Target, neuroparsin from Polyphaga (possibly a single domain of the protein): MRATPILPLLFALVVTTFSYMSDARSLCTPCFTEEECDKEPEHFCMWGVARDSCNKKVCAKGPGERCGGPLGVLGQCGAGMMCYSDEICHGCSSKTFECYP

Starting antibody Fv, heavy and light variable domains: VH: EVQLLESGGGVVQPGGSLRLSCAASGFAFSSTHMNWVRQAPGRGLEWVSAINFNSSIIYYADSVKGRFTISRDNSKNTLYLQMNSLRAEDTAVYYCAKFLTFRASGENHIVIDYWGQGTLVTVSS VL: DIVMTQSPLSLPVTPGEPASISCRSSQSLLLSDDINLLDWYLQKPGQSPQLLIYLASNRASGVPDRFSGSGSGTDFTLKISRVEAEDVGVYYCMQIRHAPFTFGQGTRLEIK

A model of the two together, with the target as the first chain:
Amino acid sequence: MRATPILPLLFALVVTTFSYMSDARSLCTPCFTEEECDKEPEHFCMWGVARDSCNKKVCAKGPGERCGGPLGVLGQCGAGMMCYSDEICHGCSSKTFECYP
Amino acid sequence: EVQLLESGGGVVQPGGSLRLSCAASGFAFSSTHMNWVRQAPGRGLEWVSAINFNSSIIYYADSVKGRFTISRDNSKNTLYLQMNSLRAEDTAVYYCAKFLTFRASGENHIVIDYWGQGTLVTVSS
Amino acid sequence: DIVMTQSPLSLPVTPGEPASISCRSSQSLLLSDDINLLDWYLQKPGQSPQLLIYLASNRASGVPDRFSGSGSGTDFTLKISRVEAEDVGVYYCMQIRHAPFTFGQGTRLEIK
Repeated sequence: MRATPILPLLFALVVTTFSYMSDARSLCTPCFTEEECDKEPEHFCMWGVARDSCNKKVCAKGPGERCGGPLGVLGQCGAGMMCYSDEICHGCSSKTFECYP
Repeated sequence: EVQLLESGGGVVQPGGSLRLSCAASGFAFSSTHMNWVRQAPGRGLEWVSAINFNSSIIYYADSVKGRFTISRDNSKNTLYLQMNSLRAEDTAVYYCAKFLTFRASGENHIVIDYWGQGTLVTVSS
Repeated sequence: DIVMTQSPLSLPVTPGEPASISCRSSQSLLLSDDINLLDWYLQKPGQSPQLLIYLASNRASGVPDRFSGSGSGTDFTLKISRVEAEDVGVYYCMQIRHAPFTFGQGTRLEIK
């Protein structure tokens, strides 16, 4: 009579419920067509164009601006520059020729 | 409803190869950064690899670099881990895990918010 | 690589009593003012890990308010104000400030 009340399934259900409460689309609106994903930024991008975490076009980072971070979440440097370990764009923009040593 | 379903685990001899797959649904996979995390039997969690949404940024743990290759096919909503030159210490449950991307203080941030059930890889002679 | 060190590694607790778990990193986890890239996970027996706390101090959706996180830079703490039987499992801190991402060794919380 007491072999039935072992409740591993109830613990699994509780954990599954918590897991299902996560929201994967909280911050950036995904684009669904190539036309939407390839929409140009509204403002002129002095340092060129890059992609954000939702594959949308955004302005690239310029000399001395913050970049990188885990999986690039802080942004990408424009052409001619590199994001160094200090998380700053170094080098010279190939578009404006401005530099950050 | 978010789902991450790992497959491809099994028993393999040292030096062998396996390819793990993770089928994703219930979220925008093609705009989501992904991970593999493993756990040896009776041991703690070890992060293995991460890949951003378009495969332009890829990281590996030192213990797997040169032997494992993470990849993704956004048209199939599937994450992969190719494991070559397997060793006994690679024996573990392998979890597929997704990042949630969110904004705080005007910047994007990430956190692993969902984990699959895992698939067991056993490397033994 | 950033080494994450948890203490204690084993934590027996009487139900209803508080619990505290320390996580120390070998390098600062600050990304910016007030943003520390340190997360906490709970792995209950036989289950996959689940997110508890993100950015050092924010509770994930559905996590009871008896869980709290604090700390900055290299020293972080997870507190449970009143431990319940369902809190049994292994607690991990994880840094994502610099690749390769790393976990602490885990703290096994058990009921006395």

The starting design sat over a target loop containing Pro70, Leu71 and Leu74. Heavy His33, Asn52, Ile57, Tyr59, Phe99 and Ile110 surrounded target Leu71, while light Leu37 and Phe101 lay against target Pro70. Heavy Phe53 covered a more polar target stretch, Asp52 to Asn55. Salt bridges joined heavy Glu107 to target Arg66 and light Arg97 to target Glu87. Numbering runs sequentially along each chain, with no antibody scheme applied.

All structures and binding outcomes here were computed, and none came from an experiment. Each mutant was built on the best design so far and compared with it.

Heavy F53L, in CDR-H2, was predicted to leave binding about the same and was not kept. Phenylalanine had rested on target Asp52, Ser53 and Asn55. In a shifted pose, leucine traded Asp52 for Cys54, and light Asn58 gained a hydrogen bond to target Arg25. The aromatic ring appeared dispensable.

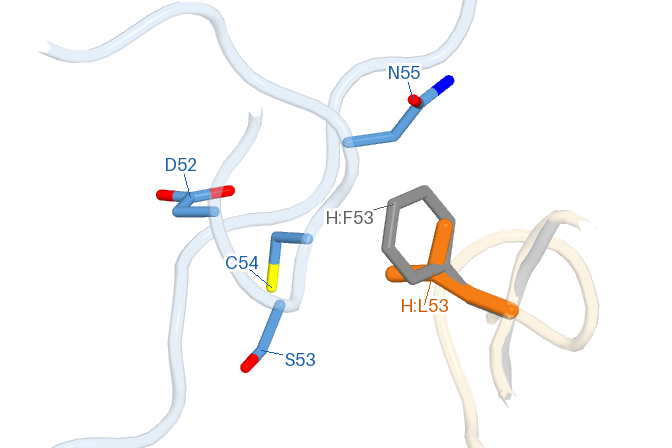
Heavy F53L by target Asp52 to Asn55, with the old binder laid onto the new pose; in close-ups the old side chain is gray, the new one orange and target residues blue. In every panel, a dashed line is a polar contact in that particular model; the description keeps to bonds found in a majority of the models.

Together, heavy F53Y, heavy R103H and light L31W were predicted to diminish binding. Heavy Tyr53 added hydrogen bonds to the target backbone at Asp52 and Asn55, and heavy His103 reached target Leu27, where arginine had made no lasting contact. Light Trp31 kept leucine's contacts with target Arg66 and Leu74 and spread onto Gly69, Pro70 and Val73. The pose moved, and the added contacts did not explain the loss.

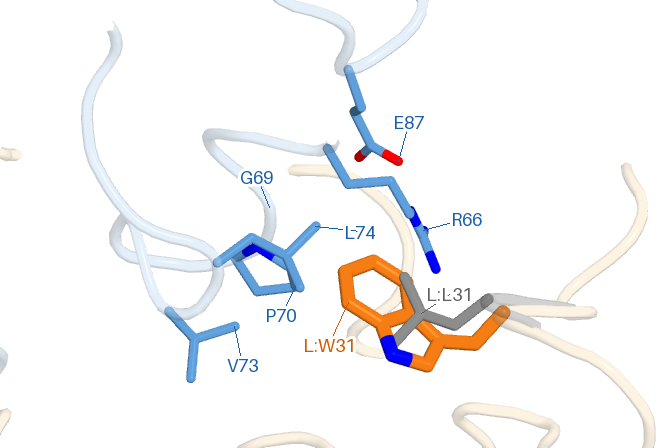
Light L31W near target Arg66, Pro70, Val73 and Leu74, with the old binder laid onto the new pose.

With heavy F53S, predicted binding was essentially unchanged, and phenylalanine stayed. Serine only grazed target Ser53, Cys54 and Asn55. As the binder moved, heavy Ser31 met target Pro30 and hydrogen-bonded to the backbone of target Cys31, while heavy Asn54 bonded to target Asn55. These neighbours may have made up for the missing ring.

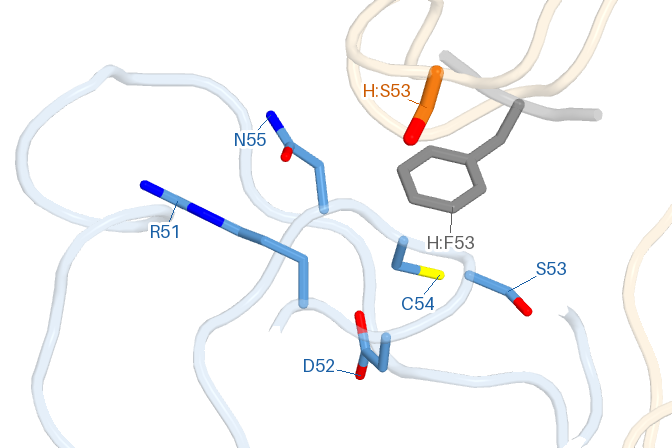
Heavy F53S beside target Arg51 to Asn55.

Light L31H, in CDR-L1, was predicted to diminish binding. Leucine had packed against target Arg66 and Leu74, with a backbone hydrogen bond to Arg66. The mutant could not be placed reliably, so its contacts were unknown. A polar imidazole may have been a poor partner for the hydrocarbon of those target side chains.

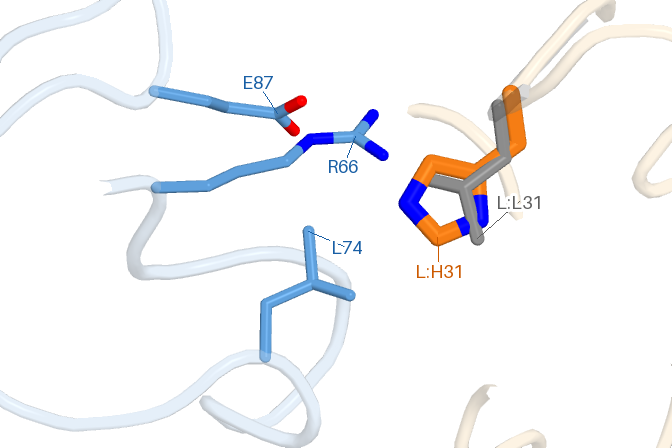
Light L31H near target Arg66, Leu74 and Glu87, with the mutant laid onto the earlier pose.

Predicted binding also fell with light S61D and F101L. Light Ser61 had merely brushed target Met21, whereas light Phe101 in CDR-L3 had lain against target Pro70. No dependable pose emerged. Aromatic rings pack well on proline, so losing this one was a plausible cause, though the added charge could not be excluded.

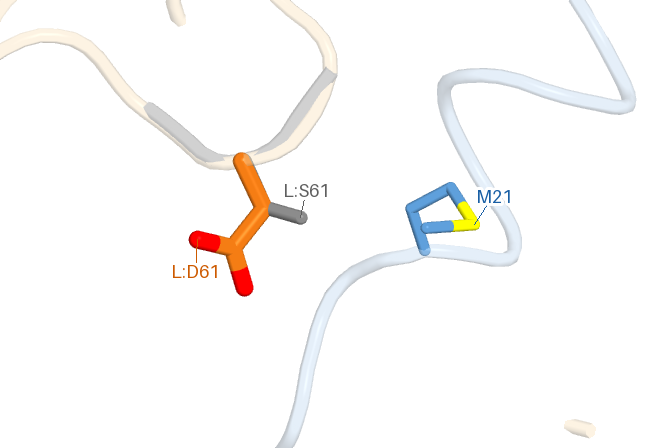
Light S61D near target Met21, with the mutant laid onto the earlier pose.

Heavy F53I, R103Q and D113V made little difference to predicted binding and were set aside. Heavy Ile53 retained only target Asn55, heavy Gln103 formed a main-chain hydrogen bond with target Ser26, and heavy position 113 stayed off the interface. The altered pose took heavy Asn52 off target Leu71 and ended light Leu31's packing on target Arg66. Gains and losses may have balanced.

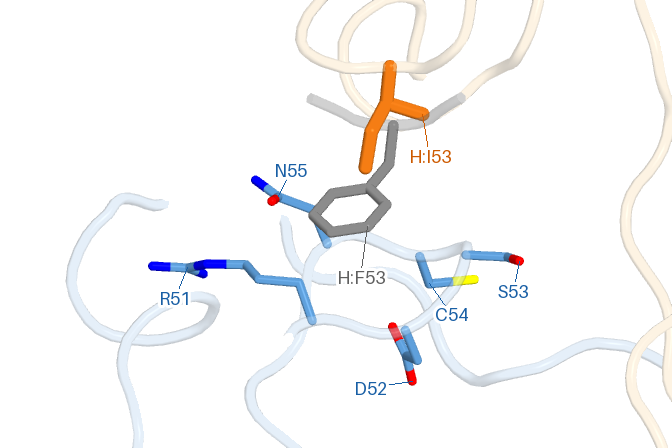
Heavy F53I beside target Arg51 to Asn55.

Heavy V111A, in CDR-H3, was predicted to boost binding and became the best design so far. Neither valine nor alanine made steady contact with the target. The pose shifted, and packing was lost between heavy Asn52 and target Leu71, heavy Phe53 and target Ser53, and light Leu31 and target Arg66. Contacts did not account for the gain; perhaps the smaller side chain let the loop settle differently.

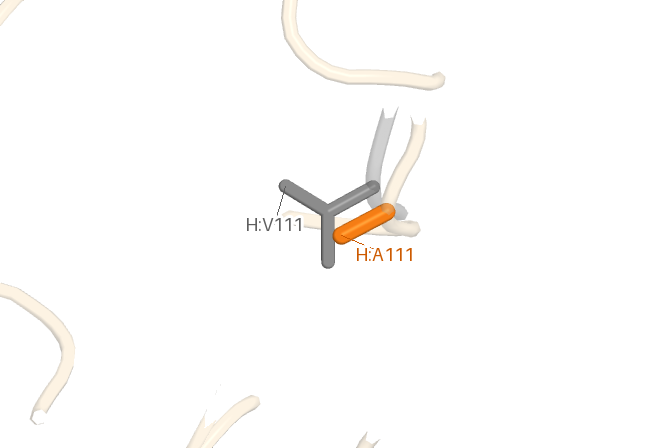
Heavy V111A, with the old binder laid onto the new pose and no target residue near enough to draw.

Combining heavy F53Y with light L31E and I35Y was predicted to diminish binding sharply. Heavy Phe53 had rested on target Asn55, light Leu31 had packed on target Val73 and Leu74, and light Ile35 had no stable partner. The mutant's placement was uncertain. A carboxylate beside that hydrophobic pair would be costly to bury, although the tyrosines may have contributed.

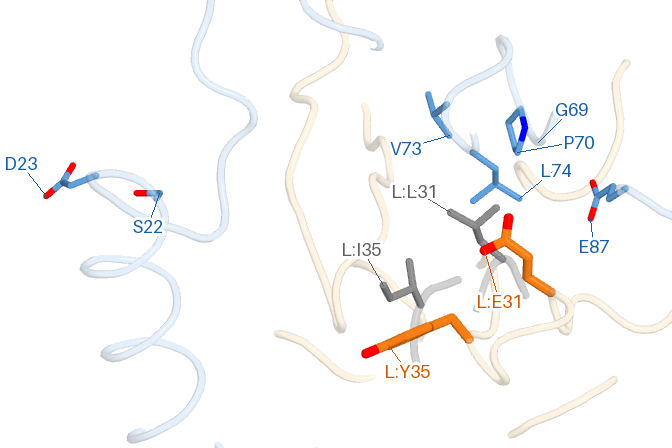
Light L31E and I35Y with target Ser22, Asp23, Pro70, Val73 and Leu74.

A large drop in predicted binding came with heavy I51V, light R97H and light F101L. Heavy Ile51 had only skimmed target Leu71, but light Arg97 had formed the salt bridge to target Glu87 and light Phe101 had covered target Pro70. There was no trustworthy pose to inspect. Histidine, shorter and mostly neutral, would struggle to keep the bridge, and leucine lacks a flat face for the proline.

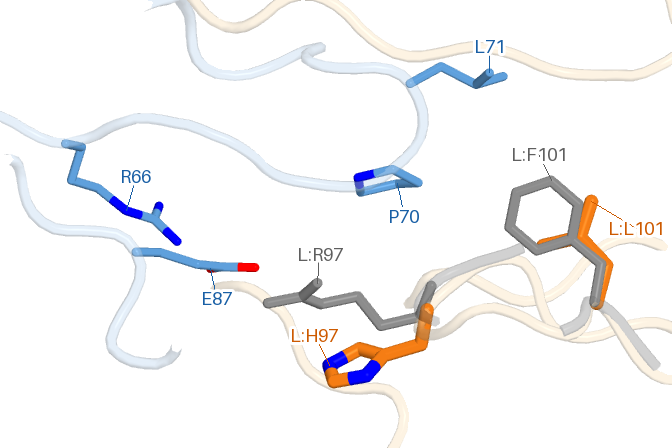
Light R97H and F101L near target Arg66, Pro70, Leu71 and Glu87, with the mutant laid onto the earlier pose.

Heavy S105G with light R97K was predicted to diminish binding greatly. Heavy Ser105 had no regular target contact, while light Arg97 had paired with target Glu87 despite the like charge of nearby target Arg66. The new pose was unreliable. Lysine kept the charge but may have lacked arginine's reach and hydrogen-bonding geometry; alternatively, glycine may have loosened CDR-H3.

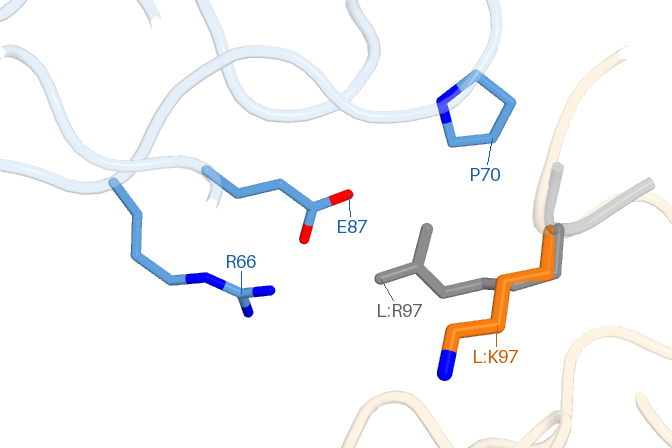
Light R97K near target Arg66, Pro70 and Glu87, with the mutant laid onto the earlier pose.

On its own, heavy Y59W in CDR-H2 was predicted to diminish binding severely. Tyrosine had both packed on target Leu71 and hydrogen-bonded to its backbone. Tryptophan packed on target Pro70 and Leu71 but lost the bond. The shifted pose also brought heavy Ala50 onto target Leu71 and heavy Asn108 onto target Val73, and parted light Arg97 from target Arg66. None of this compensated, suggesting that tyrosine's hydroxyl and fit mattered more than added surface.

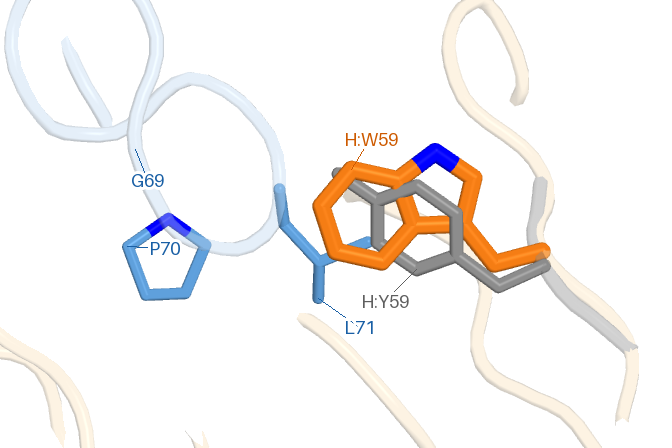
Heavy Y59W at target Gly69, Pro70 and Leu71, with the old binder laid onto the new pose.

The mutant carrying heavy H33R, heavy I57L and light S57R had weaker predicted binding. Heavy Arg33 and Leu57 both preserved packing on target Leu71, and the arginine added a hydrogen bond to its backbone. Light position 57 remained out of contact. In the new pose, heavy Glu107 regained its salt bridge to target Arg66, absent from the best design so far, but heavy Tyr59 lost its hydrogen bond to target Leu71. That loss may again have been costly.

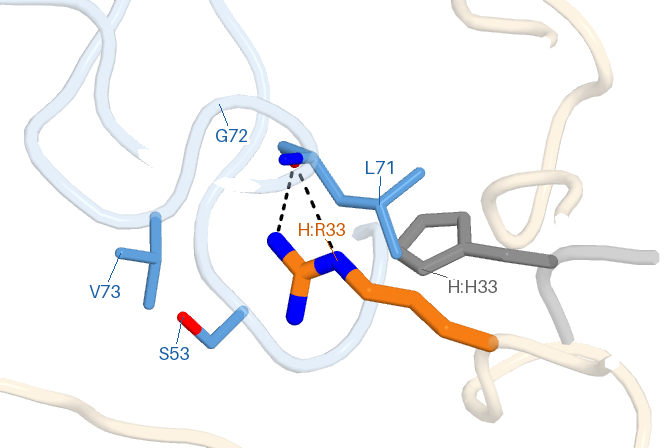
Heavy H33R with target Ser53, Leu71, Gly72 and Val73.

Heavy F53T and I57R were predicted to diminish binding. The pose changed, with heavy Thr53 only lightly touching target Ser53 and Asn55, and heavy Arg57 extending isoleucine's contact with target Leu71 to Gly72. Since serine had been tolerated at heavy position 53, the likelier culprit was a charge beside the target's hydrophobic leucine.

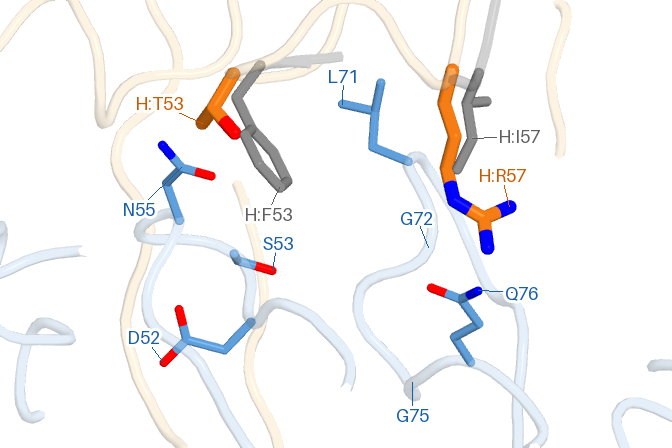
Heavy I57R and F53T near target Ser53, Asn55, Leu71 and Gly72.

Heavy I110F, in CDR-H3, left predicted binding roughly level and was not carried forward. Isoleucine had packed on target Pro70 and Leu71. Phenylalanine kept Leu71 and exchanged Pro70 for Leu27 and Val73, while the accompanying shift put heavy Asn108 against target Cys28. This nonpolar surface seemed to accept either side chain.

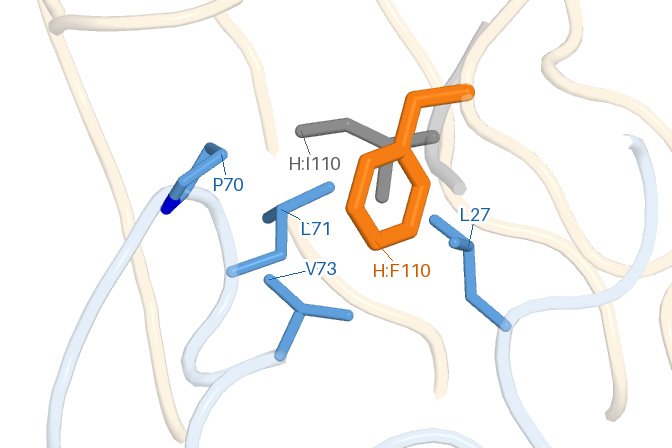
Heavy I110F among target Leu27, Pro70, Leu71 and Val73.

Pairing heavy N52Y with F102H lowered predicted binding. Heavy Tyr52 packed on target Leu71, which asparagine had scarcely touched, and heavy His102 reached target Pro30, where phenylalanine had no steady contact. The binder moved, bringing light Ile35 onto target Leu27 but pulling heavy Ala28 off target Phe32 and heavy Ile110 off target Leu71. The new contacts may have displaced better ones.

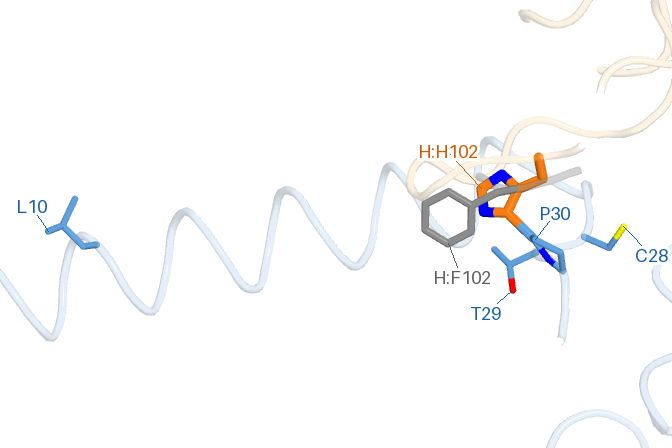
Heavy F102H near target Cys28, Thr29 and Pro30.

Heavy F99Y with light L31I was predicted to boost binding, and this mutant became the best design so far. Heavy Tyr99 in CDR-H3 packed on target Leu71 as phenylalanine had. Light Ile31 kept the backbone hydrogen bond to target Arg66 and the packing on Leu74, but gave up Val73. The salt bridge from heavy Glu107 to target Arg66 returned, this time without loss of heavy Tyr59's hydrogen bond. That may have explained the gain, but neither substitution was tested alone.

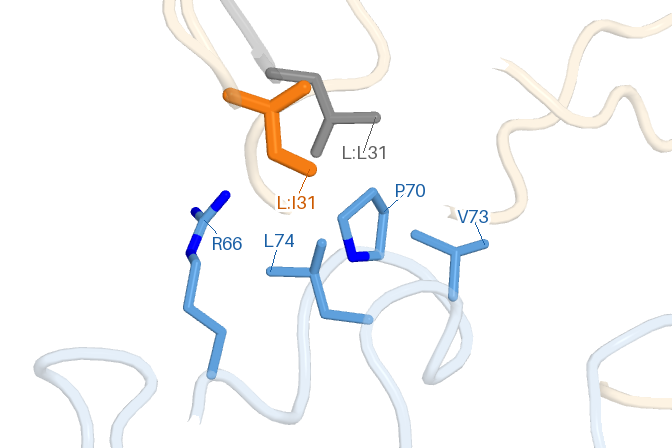
Light L31I beside target Arg66, Pro70, Val73 and Leu74.

Heavy A104V, heavy N108Y and light L55V were together predicted to boost binding, and all were kept. Heavy Asn108 in CDR-H3 had only brushed target Cys28, Asp52, Ser53 and Val73. Tyrosine packed on Cys28, Asp52 and Val73 and hydrogen-bonded to Asp52, suiting a surface that mixes nonpolar and acidic groups. Heavy Val104 came just within reach of target Ala24 and Arg25, heavy Thr101 gained packing on target Ser53, and light position 55 stayed clear. The tyrosine was the likeliest contributor, though it was not isolated.

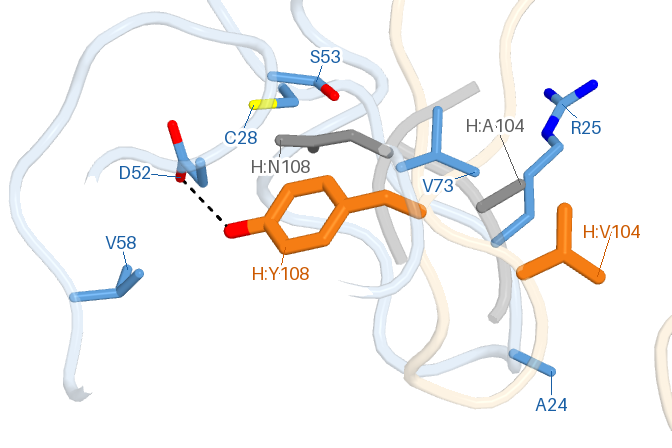
Heavy N108Y and A104V with target Ala24, Arg25, Cys28, Asp52 and Val73.

The best design overall carried heavy F99Y, A104V, N108Y and V111A and light L31I and L55V. It had a confidently modelled interface and was predicted to bind far better than the start.

Final sequence: VH: EVQLLESGGGVVQPGGSLRLSCAASGFAFSSTHMNWVRQAPGRGLEWVSAINFNSSIIYYADSVKGRFTISRDNSKNTLYLQMNSLRAEDTAVYYCAKYLTFRVSGEYHIAIDYWGQGTLVTVSS VL: DIVMTQSPLSLPVTPGEPASISCRSSQSLLISDDINLLDWYLQKPGQSPQLLIYVASNRASGVPDRFSGSGSGTDFTLKISRVEAEDVGVYYCMQIRHAPFTFGQGTRLEIK

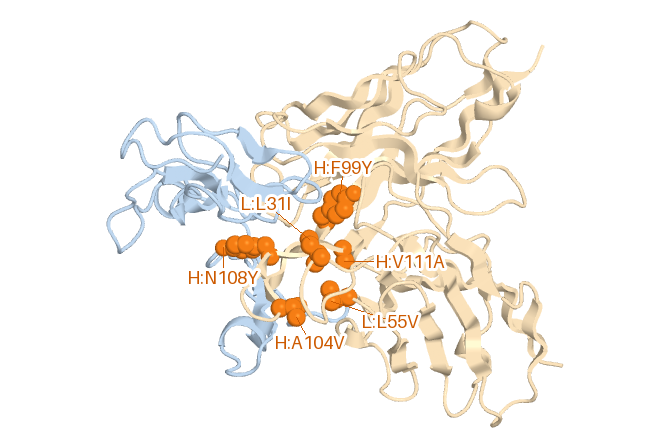
The final complex, with the target pale blue, the binder pale orange and side chains changed from the start as orange spheres.

The predictions favored a mostly hydrophobic enclosure for target Pro70 and Leu71, with tyrosine at heavy 59 bonding to the target backbone, isoleucine at heavy 57, an aromatic at heavy 99, isoleucine or phenylalanine at heavy 110, and phenylalanine at light 101. Against target Leu74 they favored an aliphatic residue at light 31. Around this core, the best design paired light Arg97 with target Glu87, heavy Glu107 with target Arg66, and heavy Tyr108 with target Asp52, while its CDR-H3 backbone bonded to target Ser26 and Cys28. Heavy 53 tolerated varied side chains, and alanine was preferred to valine at heavy 111.

The clearest substitutions to avoid were tryptophan at heavy 59 and histidine at light 31. On weaker evidence, from combined substitutions, the predictions also disfavored arginine beside target Leu71, tryptophan or glutamate at light 31, tyrosine at heavy 53, and replacing light Arg97 or Phe101.